An arginine held between acidic antibody side chains was the most distinctive residue of this site, a largely helical patch on a blue light sensor protein from Alphaproteobacteria. The binder was an antibody Fv. All structures were modelled, and every verdict on binding came from a calculation rather than an experiment.

Target: MPLLQLAYASRPVEYDGGVLTAILIEARRCNMRDQITGALICREDLFLQLLEGPAEAVEATYARICADKRHEHVRTLMRREIADTARMFSHWAMKYDPADSPVWTREEVAVGVPEAAGMEGVVSVFGRLAI

Starting Fv: VH: QVQLTESGPGLVAPSQSLSITCTVSGFSLTDYDVHWVRQPPGKGLEWLVVILGEDLTGYNSALKSRLSISKDNSKSQVFLKMNSLQTDDTAMYYCARLDYDQYWGQGTTLTVSS VL: DIELTQSPATLSVTPGDSVSLSCRASQSVDEFLHWYQQKSHESPRLLIKYASKLVSGIPSRFSGSGSGTDFTLSINSVETEDFGMYFCQQANSLPYTFGGGTKLEIK

H: and L: mark the antibody's heavy and light chains, each numbered sequentially, and residues without a prefix belong to the target. The arginine was R28, salt-bridged to H:D33 and H:E54. Nearby, H:L52 lay against T21, L24 and I25, while the light chain covered R29, C30 and R33. This design was the first lead, and each mutant was built on the lead of the moment.

Once L:S93Q was made, the predicted interaction stayed about as strong as in the current lead. The serine, in CDR-L3, had no steady target contact, and the longer glutamine only grazed R29. The extra reach apparently offered little, and the serine stayed.

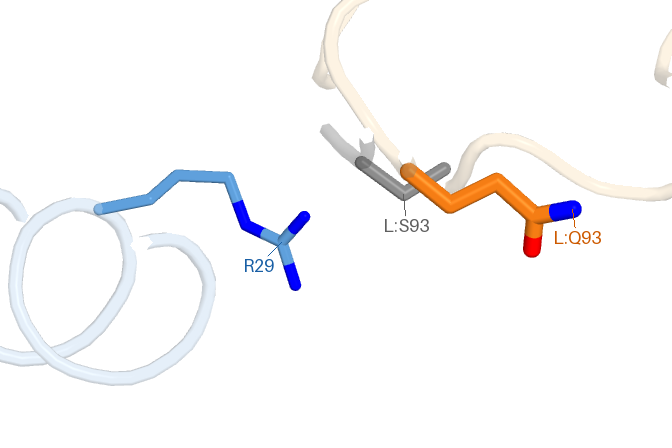
L:S93Q beside R29, with the old side chain in gray, the new one in orange and the target in blue. Each close-up shows one of several predicted models, with close polar atoms joined by dashes; the text goes by what most predictions agree on, which may be fewer bonds.

H:D31L + H:L52I + L:N92T came out far weaker than the current lead in the prediction. H:D31 in CDR-H1 had lacked a steady partner, but H:L52 in CDR-H2 had covered the T21/L24/I25 patch, and L:N92 had made a backbone hydrogen bond with R29. The mutant could not be placed reliably. Isoleucine and threonine both branch close to the backbone, which might have spoiled the fit, but no single substitution could be blamed.

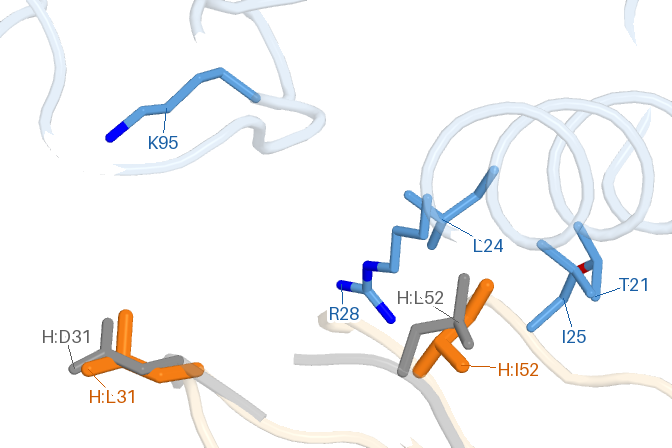
H:L52I and H:D31L, with T21, L24, I25, R28 and K95.

On its own, H:L52D sharply decreased the predicted affinity. Leucine's packing against T21, L24 and I25 gave way to an uncertain binding mode. A carboxylate is costly to strip of water and gains little from nonpolar neighbours, so it probably suited this patch badly, even with R28 nearby.

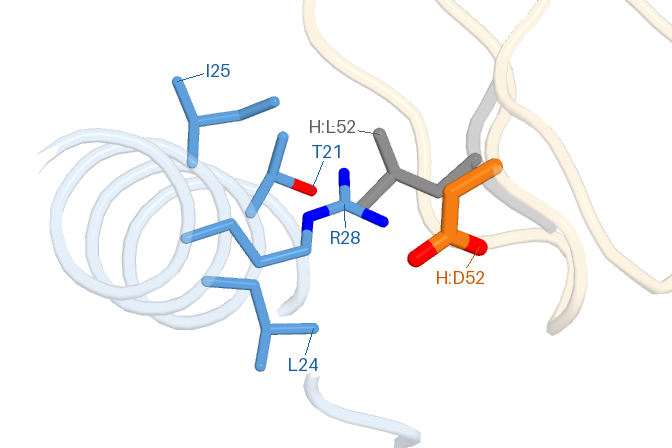
H:L52D laid onto the earlier design's pose, with T21, L24, I25 and R28.

Introducing H:D33Y + L:N92R + L:S93R lowered the computed binding greatly, and no trustworthy complex emerged. Tyrosine could not reproduce the salt bridge from H:D33 to R28. The new arginines replaced the asparagine bonded to R29 and its idle neighbour, adding positive charge opposite an arginine-rich surface. Lost attraction and new repulsion were both plausible, and this mutant did not separate them.

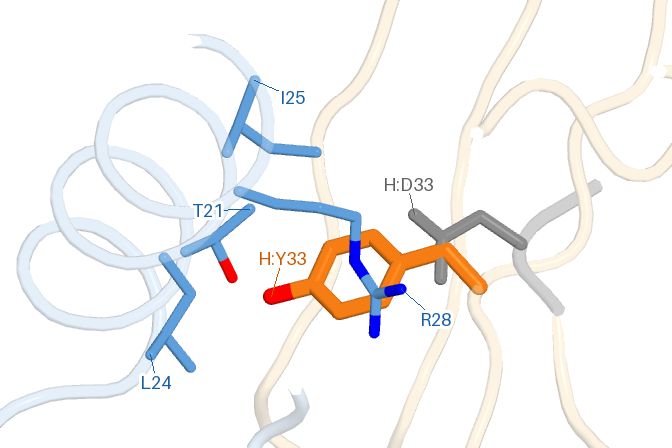
H:D33Y, with T21, L24, I25 and R28.

Next to the current lead, H:L52D + H:L56V + L:D30Y was predicted to bind worse. Besides repeating the aspartate at H:52, it shortened H:L56, which had rested on L20 and Y96, and removed an acid from CDR-L1 that had no steady contact. Its placement was again uncertain. Since H:L52D had been damaging alone, little could be inferred about the other substitutions.

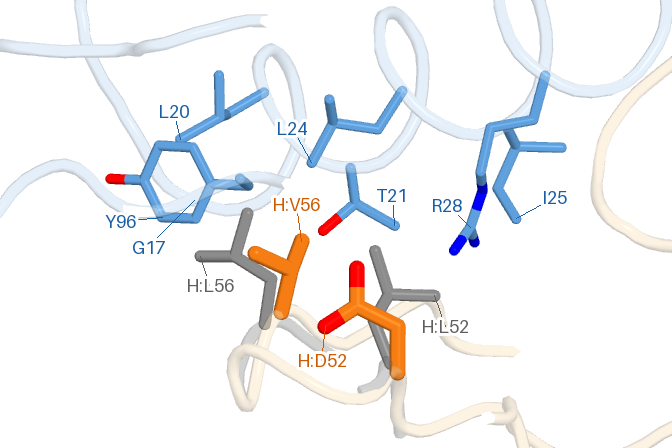
H:L52D and H:L56V laid onto the earlier design's pose, with G17, L20, T21, L24, I25, R28 and Y96.

With H:E54H in place, the modelled interaction was undermined. The glutamate in CDR-H2 had formed a salt bridge with R28, whereas the histidine mutant had no dependable pose. Histidine is mostly neutral and cannot supply that negative charge, which suggested that the pairing mattered.

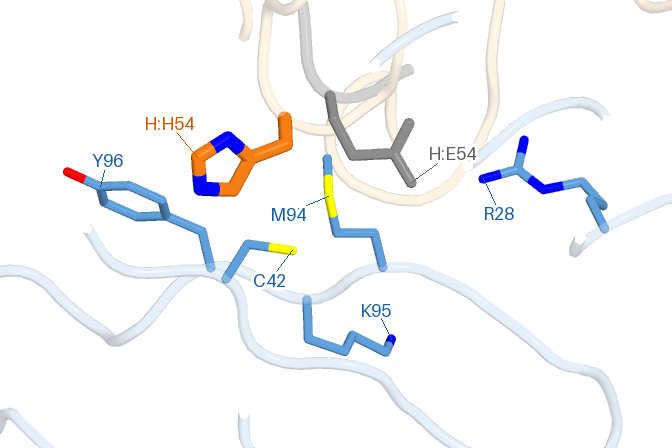
H:E54H, with R28, C42, M94, K95 and Y96.

For H:G58S against the current lead, the prediction was weaker binding. This CDR-H2 glycine had just brushed T21, and the serine mutant could not be positioned with confidence. So faint a contact did not explain the loss. The original Fv remained the lead.

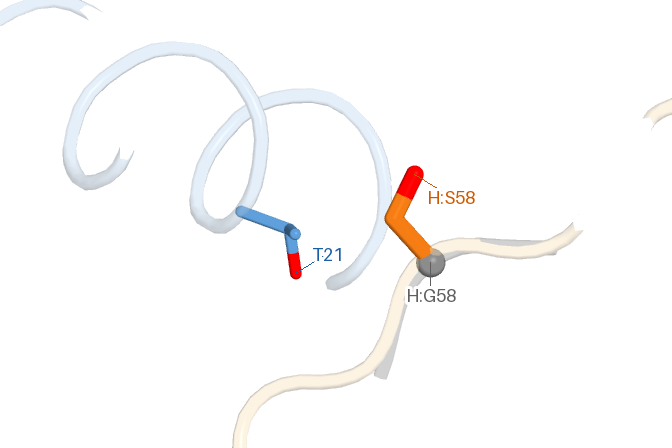
H:G58S laid onto the earlier design's pose, with T21.

Within CDR-H3, H:Y100F increased the predicted affinity. The substitution removed only the ring's hydroxyl, and neither residue touched the target steadily in these models, so the contacts offered no explanation. This mutant became the current lead.

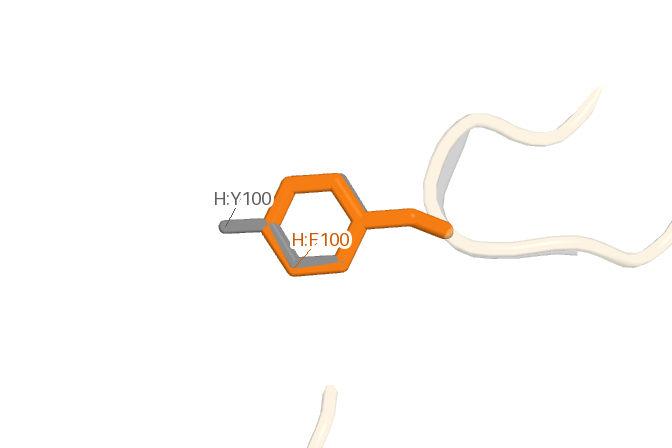
H:Y100F, with the old binder laid onto the new pose and no target residue close enough to draw.

Introducing L:E31D lowered the predicted binding. Both acids formed a salt bridge from CDR-L1 to R33. Aspartate is one methylene shorter and may have met the arginine less comfortably in this pose, though the contacts showed no difference. The glutamate was retained.

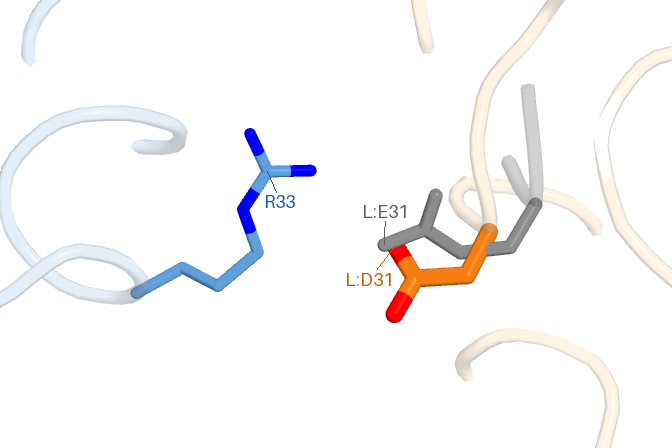
L:E31D, with R33.

Compared with the current lead, H:L52F + H:G58Y + L:S93G bound better in the model, and the pose shifted. H:F52 kept leucine's contacts with L24 and I25 but not T21. H:Y58 packed against I25, where glycine had only skimmed T21, and L:93 traded a faint contact with E26 for one with R29.

Elsewhere, H:D31 came to rest on H91, and H:E54 packed against M94 and hydrogen-bonded to its backbone. H:L56 left L20, and the backbone hydrogen bonds from H:T57 to T21 and from L:A91 to R29 disappeared. Aromatic rings covering the hydrophobic patch, together with the new hold on the M94 strand, may have outweighed those losses. All three substitutions went into the current lead.

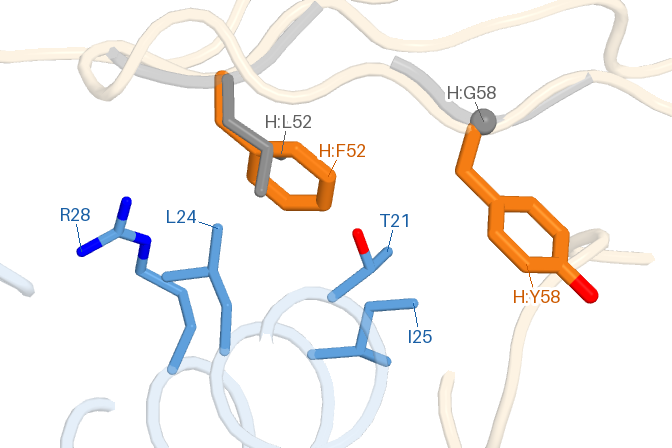
H:L52F and H:G58Y, with the old binder laid onto the new pose, beside T21, L24, I25 and R28.

Once L:G93S restored the serine, the computed interaction was essentially preserved. Glycine's marginal contact with R29 vanished, and serine made no steady one. This pointed to the heavy-chain pair as the source of the preceding gain, without dividing the credit between them. The current lead kept its glycine.

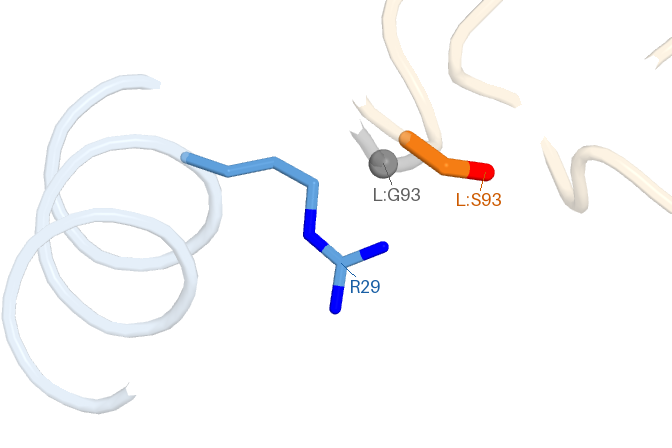
L:G93S, with R29.

L:E31D, now set against the current lead with its shifted pose, gave stronger predicted binding. Aspartate kept the salt bridge to R33 and gave up glutamate's packing against it, while neighbouring L:F32 gained contact with C30. The shorter acid perhaps let the loop settle closer. Since the same substitution had hurt earlier, the preferred length seemed to depend on the surrounding interface. This time it was carried forward.

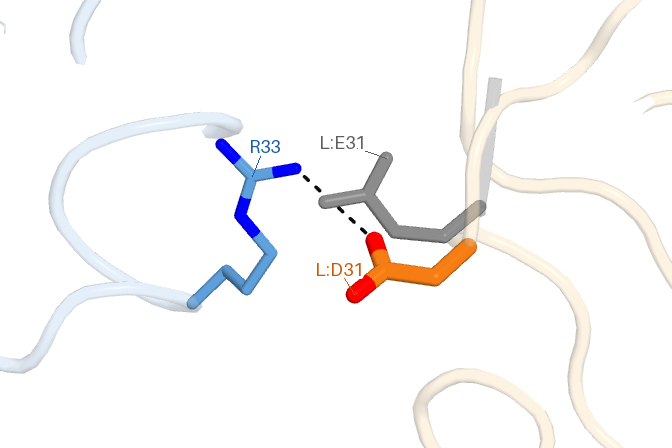
L:E31D in the later background, with R33.

In the same loop, L:F32Y did not appreciably alter the predicted affinity. Phenylalanine had lain across R29, C30 and R33. Tyrosine kept both arginines and added a hydrogen bond to R33, but lost C30. The exchange was apparently even, and phenylalanine stayed.

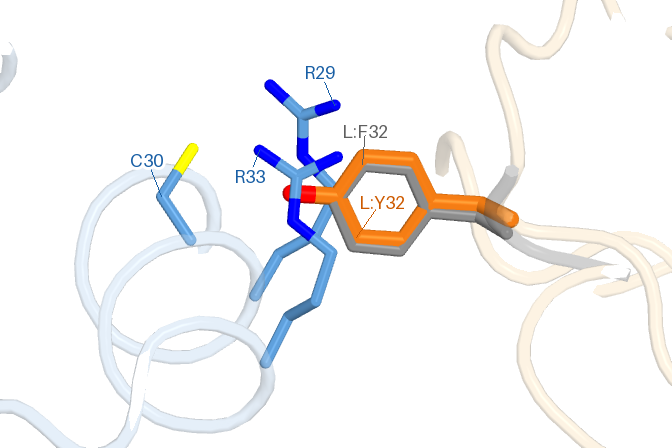
L:F32Y, with R29, C30 and R33.

Introducing H:F52I cut the predicted binding steeply. Isoleucine still touched L24 and I25, but H:E54 lost its packing on L24, its salt bridge to R28 and its hydrogen bond to the M94 backbone. Leucine had been workable here, so hydrophobicity alone was evidently insufficient. Isoleucine's beta-branch may have displaced the loop carrying H:E54. The current lead was unchanged.

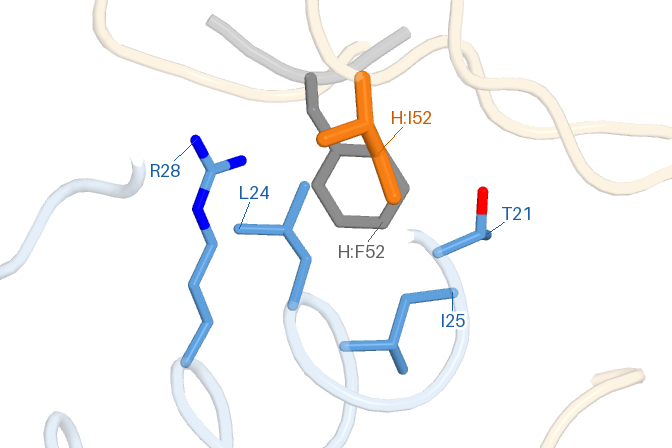
H:F52I, with T21, L24, I25 and R28.

The best design overall therefore carried H:L52F + H:G58Y + H:Y100F + L:E31D + L:S93G, and was predicted to bind far better than the starting Fv. In its confidently modelled interface, H:F100 now packed against M32 and Q35, and L:D30 joined L:D31 in salt-bridging R33.

Final Fv: VH: QVQLTESGPGLVAPSQSLSITCTVSGFSLTDYDVHWVRQPPGKGLEWLVVIFGEDLTYYNSALKSRLSISKDNSKSQVFLKMNSLQTDDTAMYYCARLDFDQYWGQGTTLTVSS VL: DIELTQSPATLSVTPGDSVSLSCRASQSVDDFLHWYQQKSHESPRLLIKYASKLVSGIPSRFSGSGSGTDFTLSINSVETEDFGMYFCQQANGLPYTFGGGTKLEIK

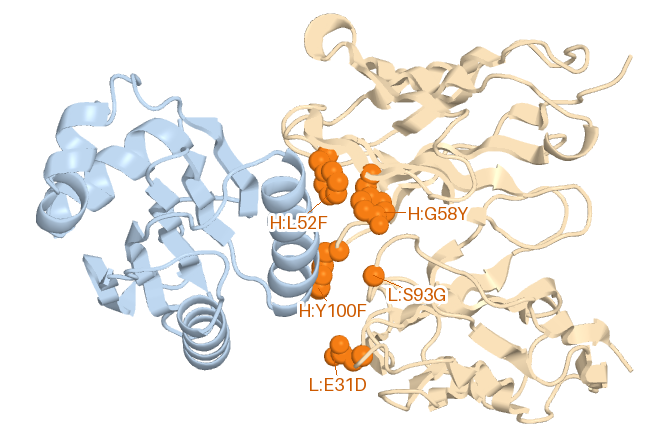
The whole final complex, with the target in pale blue, the binder in pale orange and the side chains that differ from the start as orange spheres.

For this target, the predictions favored acids facing the arginines: H:D33 and H:E54 at R28, and L:D30 and L:D31 at R33, with the best length at L:31 depending on context. They favored hydrophobic cover over L24 and I25, best supplied by H:F52 and H:Y58 together, with H:L56 and L:L94 alongside. Phenylalanine was preferred to tyrosine at H:100, while either ring served at L:32, near the hydrogen bonding between L:N92 and R29. L:93 accepted serine, glutamine or glycine. The models argued against aspartate or isoleucine at H:52, serine at H:58 and histidine at H:54, and, less certainly, against removing H:D33 while adding arginines to CDR-L3.